Mutating a minibinder against a YbjN domain-containing protein

The target was a YbjN domain-containing protein from unclassified Acidimicrobiaceae.

Target sequence: MADSPISPERISKLTEMITGWLDNQLSSKTLVQSVEYNEQERRWYVRIAGEEKDNSMVLLTLGQRTLHYETYFMPSPEENRQEVFHYLLRKNAKLYGISFGVGSEDAVYLSGQISSEAIDDDTLDWVIGTIYSAVEECFKPSLQLGFASRFRSRASD

Starting binder: SEEELRKILVEALAEKLREQLKEAAKSPEELEAFRKAVFKLYVQNGDFLPPEARQVLAQMLKEIDEAKAKQ

The two are predicted to dock like this:
């Protein structure tokens, strides 16, 4: 077998590395606002701050061969669904290591994964930064299309 | 249980929102302000809510739409 699942010892070391890196982000006045770890799921719940989307919850899940990362991007569009999905599909073609997709509740998620062998400080920084950038770029345009009627105010005096 | 507590909290949220809708529906300005607040919570904070709570917010937005139509 050219590739084997990582050992329990390696998983433990990766867990310590990810947790340590996130703790440093918390203490260093970064985008990271809070971190919660669920040992049973091997999952970190990472809140990051933004300007267009106030907060995002990023889930990092460490598996045997991969680190999976995802965030709930927006609720299912109420209108202009074809235009929203076309816009996001075109953005996917320009994204690296992440993509928009429809998931639970017909909501839009942004997700990706990397090899667990690639996990280091630079890669973790890239994961958070890449999600942040995609969310900040796409959030308002997607909402303005998918919930257009909710942004239009009644003509006021 | 955790599941039972979560269900109670979601039901309490739904009940509180409906009480707020009754008060807000007394004027178009208050109803629009309430709609904006619910919508903001739905799109800005949905990922911090269990799916049941997100559905409560989505349903409230529909109820607000119905209330606006009756004005």
């Amino acid at each position: 077998m050219a590739d084997s699942p990582i050992s329990p010892e390696r998983i433990s070391k990766l867990t310590e590395m990810i947790t340590g890196w996130l703790d440093n982000q918390l203490s260093s006045k970064t985008l990271v606002q809070s971190v919660e770890y669920n040992e049973q799921e091997r999952r970190w719940y990472v809140r990051i701050a933004g300007e267009e989307k106030d907060n995002s919850m990023v889930l990092l899940t460490l598996g045997q061969r991969t680190l999976h990362y995802e965030t709930y991007f927006m609720p299912s569009p109420e209108e202009n669904r074809q235009e929203v999905f076309h816009y996001l599909l075109r953005k996917n073609a320009k994204l690296y290591g992440i993509s928009f997709g429809v998931g639970s509740e017909d909501a839009v998620y942004l997700s990706g994964q990397i090899s667990s062998e690639a996990i280091d400080d630079d890669t973790l920084d890239w994961v958070i930064g890449t999600i942040y950038s995609a969310v900040e770029e796409c959030f308002k345009p997607s909402l303005q299309l998918g919930f257009a009627s909710r942004f239009r105010s009644r003509a006021s005096d | 249980s955790e599941e039972e507590l979560r269900k109670i909290l979601v039901e309490a949220l739904a009940e509180k929102l409906r009480e707020q809708l009754k008060e807000a529906a007394k004027s178009p300005e208050e109803l629009e302000a309430f709609r904006k607040a619910v919508f903001k919570l739905y799109v800005q904070n949905g990922d911090f809510l269990p799916p049941e709570a997100r559905q409560v917010l989505a349903q409230m937005l529909k109820e607000i739409d119905e209330a606006k139509a009756k004005q």

All structures and effects described here came from computational prediction and may not reflect real binding.

The first step was F39->M/Y42->E/K68->L. Binder F39 had packed against target F147, R150 and F151, and binder Y42 against target P75 and F147, while K68 had no stable contact. The set was a heavy loser for predicted binding, so the starting binder remained the template. The variant could not be placed reliably. Removing aromatic rings from a largely nonpolar patch was a plausible cause, though the mutations were not separated.

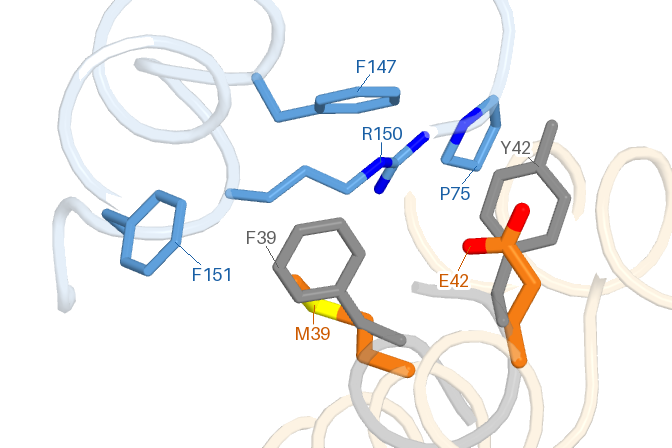
F39->M and Y42->E overlaid on the template's pose near target P75, F147, R150 and F151, with old side chains gray, new ones orange and target residues blue. The close-ups each come from a single predicted structure, whose polar contacts are dashed; the discussion ignores those that don't recur across predictions.

L61->R replaced a leucine in the binder's third helix that had rested against target R150. This variant was predicted to fall far short of the template, and no dependable binding mode emerged. A positive charge beside the target's arginine was probably unwelcome.

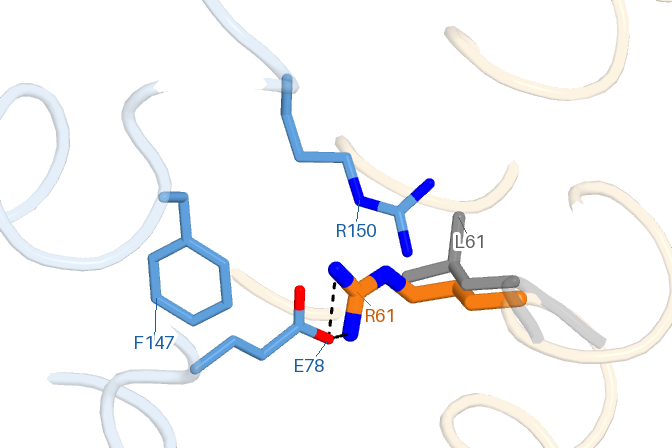
L61->R with target E78, F147 and R150.

R54->E reversed the charge of a binder residue that had lain against target Y72 and formed a salt bridge with target E105. Predicted binding dropped sharply, and the binder's position became uncertain. Glutamate could not keep that bridge and likely repelled E105.

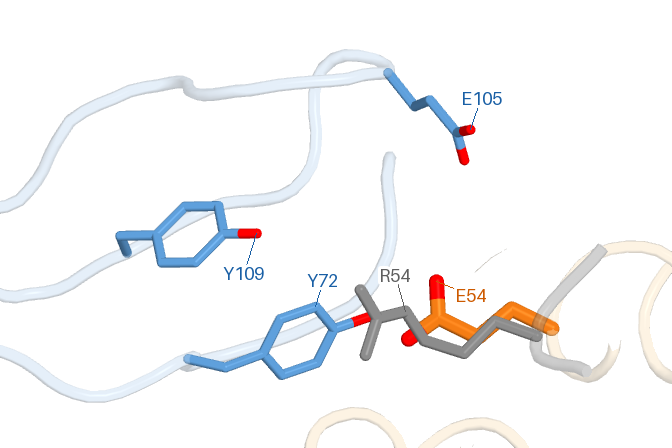
R54->E with target Y72, E105 and Y109.

Next came F48->I/R54->M/K68->E. Binder F48 had covered target R47, N55, S56 and M57, R54 had met target Y72 and E105, and K68 had been free. The combination was a plain loser for modelled binding. I48 made no lasting contact, M54 only grazed target Y72 and P75, and E68 brushed target R154. Binder K40 gained a salt bridge to target D54, but binder Q44 and D47 lost their bonds to target E52 and K53. The weakened contacts at 48 and 54 seemed the likeliest cause.

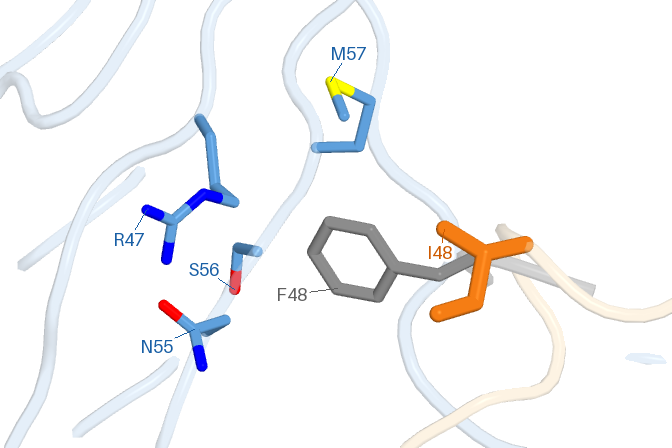
F48->I with target R47, N55, S56 and M57.

K36->Q/F48->E/R54->K changed the same F48 and R54 contacts, plus a binder lysine that had skimmed target S153. This binder was expected to underperform the template badly. Q36 was out of contact, while E48 and K54 formed salt bridges with target R47 and E105. The K40 gain and the Q44 and D47 losses recurred. Charge pairs apparently could not replace the packing that phenylalanine and arginine had supplied.

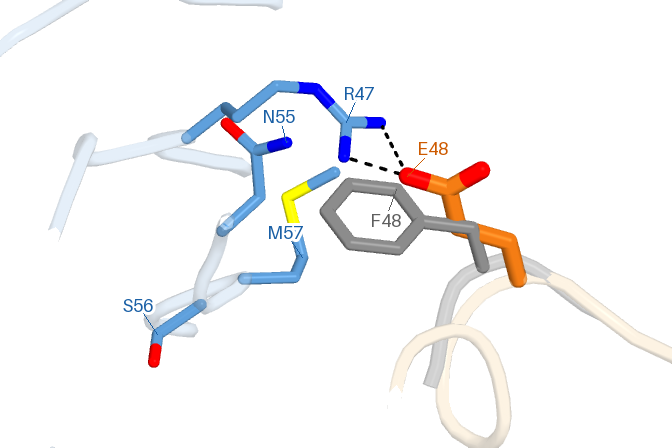
F48->E with target R47, N55, S56 and M57.

L61->F put an aromatic ring where the binder's leucine had met target R150. Computed binding was far below the template's. F61 still packed against R150, and binder Q44 added contact with target K53, so the contacts did not explain the drop. The ring may have been too bulky.

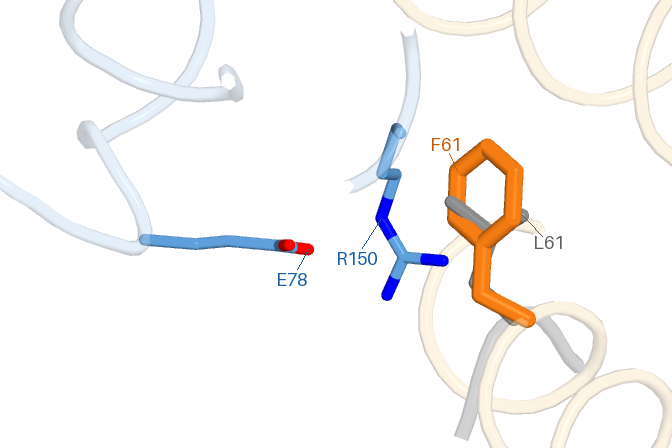
L61->F with target E78 and R150.

G46->D added a side chain to a glycine in the binder's second helix that had lightly touched target Y72. It was a clear loser by a wide predicted margin, with no trustworthy placement on the target. There may have been too little room for a side chain, especially a charged one.

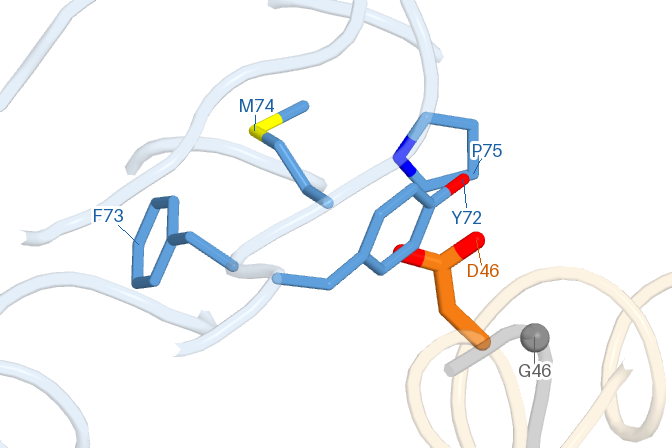
G46->D overlaid on the template's pose near target Y72, F73, M74 and P75.

K68->E was then tried alone, on the third-helix lysine that had made no consistent contact. This binder outperformed the template in predicted binding and became the new template. E68 formed a salt bridge with target R154, although binder R35 lost its hydrogen bond to the backbone of target R150. An acid probably suited this arginine-rich stretch better than a lysine, a benefit evidently outweighed by its companion mutations in the fourth step.

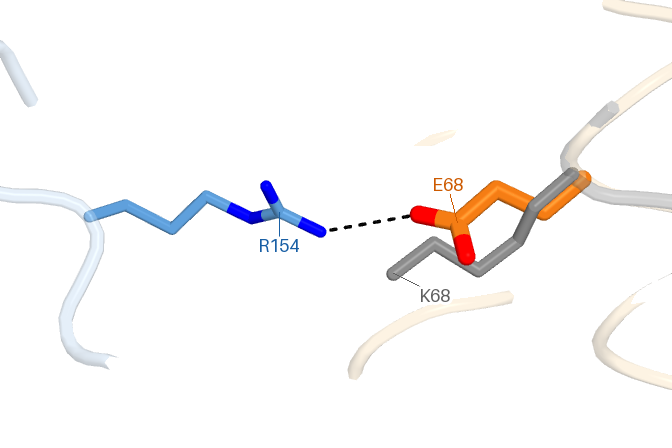
K68->E with target R154.

In K40->R/D47->A/R54->H, binder K40 had only brushed target D54, and R54 had held target Y72 and E105. Binder D47 had paired with target K53, hydrogen-bonded to the backbone of target M57 and packed against M57 and Y72. Predicted binding went steeply down. R40 gained a salt bridge to D54, but A47 and H54 kept only the Y72 contact, and binder P51 came away from E105. The lost polar bonds likely outweighed the new one.

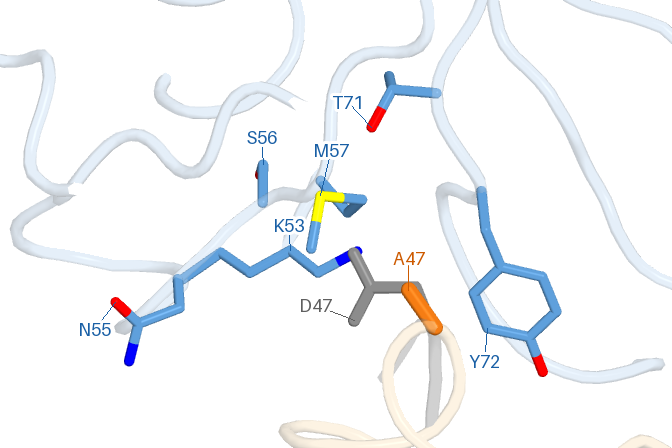
D47->A with target K53, N55, S56, M57, T71 and Y72.

A12->K/E23->I/R35->M changed two first-helix residues that had not engaged the target, and a binder arginine whose charge had sat close to target R150. The set was a winner for predicted binding, and all three mutations joined the template. K12 and I23 stayed clear of the target, while M35 packed against R150. Trading repulsion for nonpolar contact was a plausible reason, but R35->M was never tested alone.

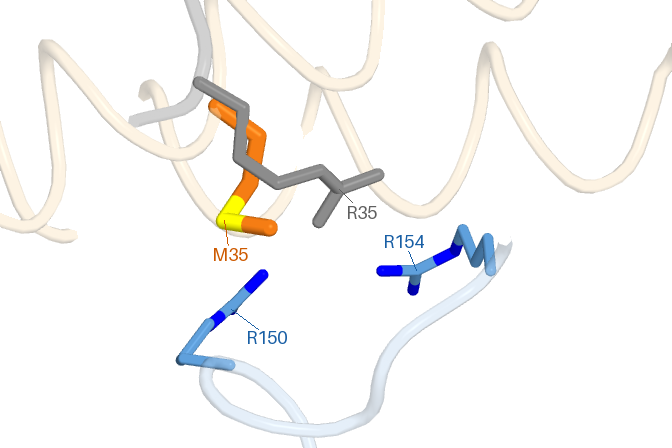
R35->M with target R150 and R154.

F39->L/F48->Y/D65->E altered binder F39 on the target's F147, R150 and F151 patch, binder F48 over target R47 and N55 to M57, and binder D65, which had formed a salt bridge with target R150. The variant was predicted to trail the template by a long way and had no reliable pose. Each swap was chemically mild, which suggested that exact shape mattered at one or more of these sites.

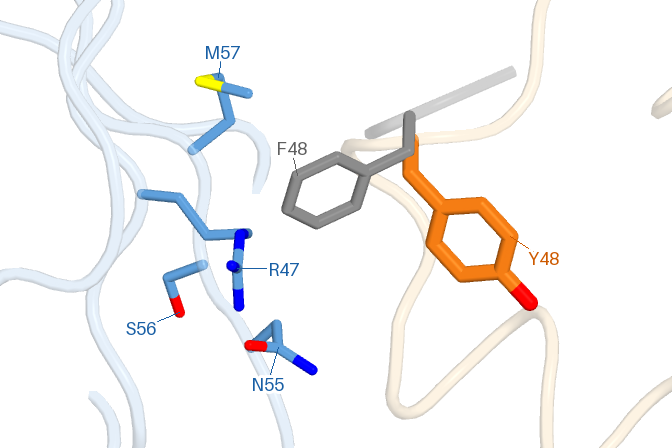
F48->Y overlaid on the template's pose near target R47, N55, S56 and M57.

E32->P/V43->T/R54->Y followed. Binder E32 had leaned on target R154, V43 on target P75 and L143, and R54 on target Y72 and E105. Modelled binding fell drastically, and the complex could not be resolved with confidence. Proline may have disturbed the second helix, threonine put a hydroxyl in a nonpolar spot, and tyrosine lacked the charge to pair with E105. Any of these could have contributed.

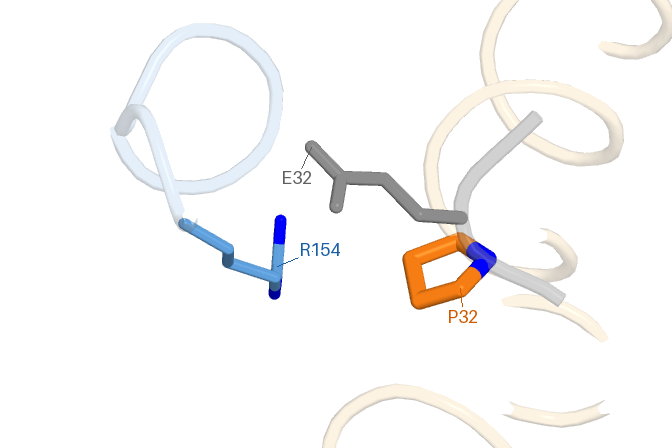
E32->P overlaid on the template's pose near target R154.

Before E32->H/K36->E/F39->N, binder E32 had touched target R154, K36 had grazed target R150, and F39 had spanned target F147, R150 and F151. These mutations were a major loser for predicted binding. H32 kept its contact, E36 had none, and N39 reached only R150. Binder V43 picked up target F147, while binder E68 lost its salt bridge. A small polar residue probably covered the target's phenylalanines poorly, though it was not isolated.

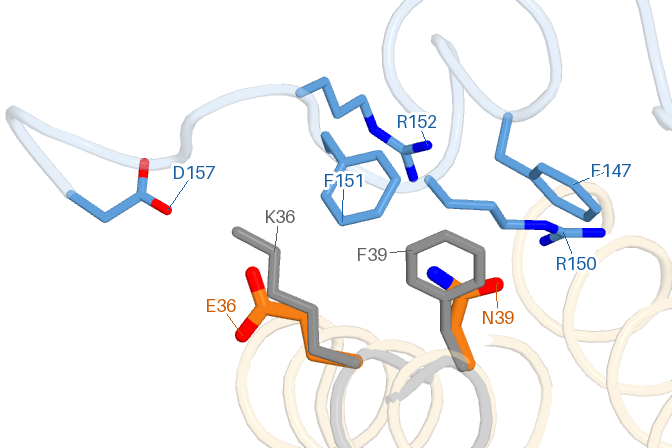
F39->N and K36->E with target F147, R150, F151, R152 and D157.

L61->N made the binder residue next to target R150 polar. This variant was computed to bind much less well than the template. N61 still touched R150, but binder M35 moved from R150 to target R154, and binder D47 stopped packing against target M57. Together with the arginine and phenylalanine results, this suggested that the site needed both leucine's shape and its nonpolar character.

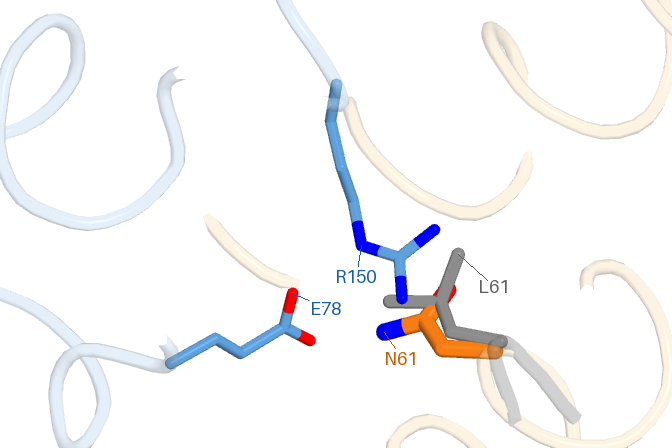
L61->N with target E78 and R150.

A25->S changed a first-helix binder alanine with no regular target contact. Predicted binding was about flat, and the template was kept. S25 made no contact either, so a small change away from the interface probably mattered little.

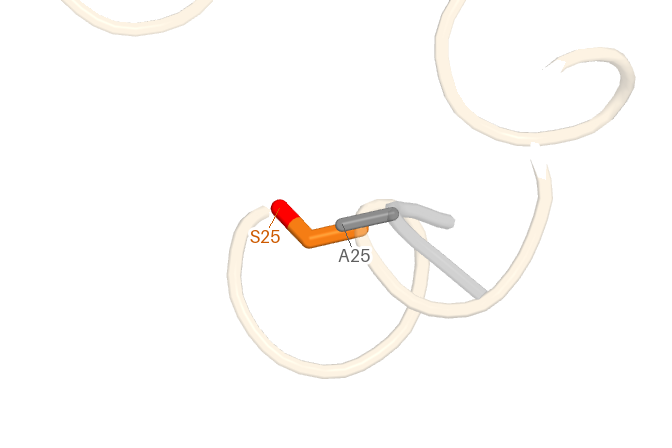
A25->S, with no target residue near enough to draw.

In Q44->G/F48->L/D65->N, binder Q44 had hydrogen-bonded to the backbone of target E52 and D54 and packed against target D54 and F139. Binder F48 had covered target R47 and N55 to M57, and D65 had paired with target R150. The set was a large loser for expected binding. G44 merely skimmed target K53 and N55, L48 just reached M57, and N65 made a hydrogen bond in place of the salt bridge. Binder K40 bridged to target D54, apparently too little to offset these losses.

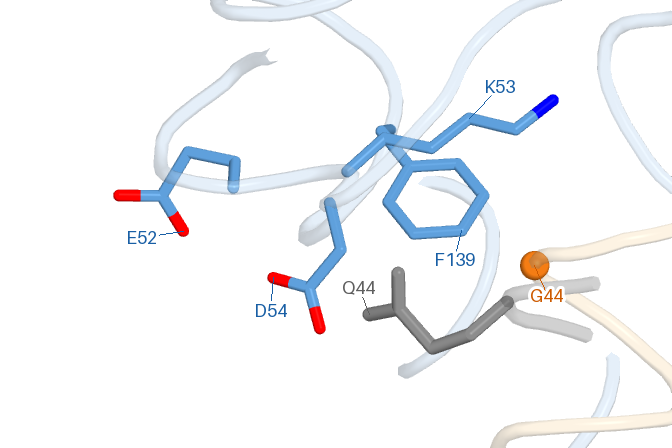
Q44->G with target E52, K53, D54 and F139.

L49->M changed a binder loop leucine that had no persistent target contact. This binder greatly underperformed the template in the prediction. M49 also stayed off the target, yet the pose shifted. Its contacts offered no explanation, although leucine may have helped shape the loop beside binder F48.

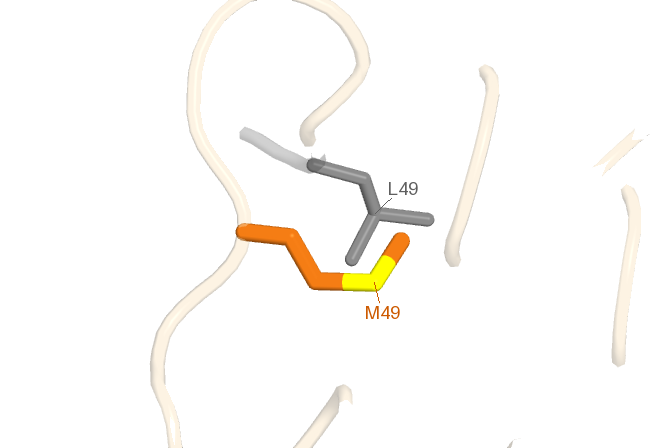
L49->M, with no target residue near enough to draw.

The best design carried A12->K/E23->I/R35->M/K68->E. It was predicted to bind better than the starting binder, with a confidently modelled interface.

Final binder: SEEELRKILVEKLAEKLREQLKIAAKSPEELEAFMKAVFKLYVQNGDFLPPEARQVLAQMLKEIDEAEAKQ

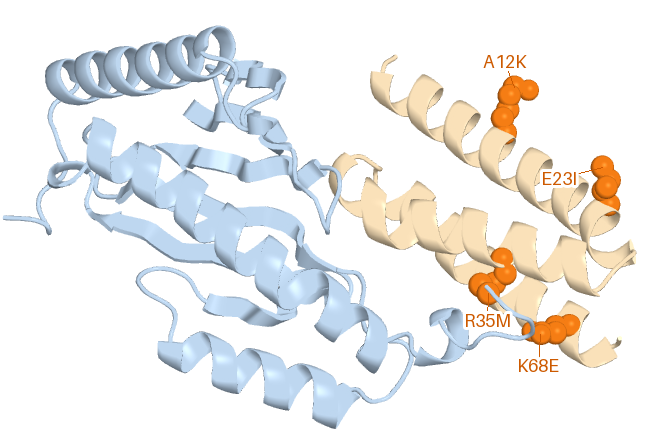
The final complex, with the target pale blue, the binder pale orange and side chains that differ from the start as orange spheres.

The predictions favored an interface carried by the binder's second and third helices. Aromatic F39 and Y42 and nonpolar V43 covered target P75, L143, F147 and F151. Binder Q44 and D47 supplied hydrogen bonds to the target backbone, D47 also paired with target K53, and F48 lay over target R47 and N55 to M57. Most of these positions were changed only in combinations, so their individual importance remained an inference. Single mutations supported keeping arginine at 54 for target Y72 and E105, leucine at 61 and 49, and glycine at 46.

Around target R150 and R154, the predictions favored acidic or nonpolar partners, namely binder E32, M35, L61, D65 and E68. They argued against placing positive charge beside those arginines, an acid at 46 or 54, or a bulkier or polar residue at 61. They also discouraged giving up aromatic packing or backbone hydrogen bonds for a new salt bridge.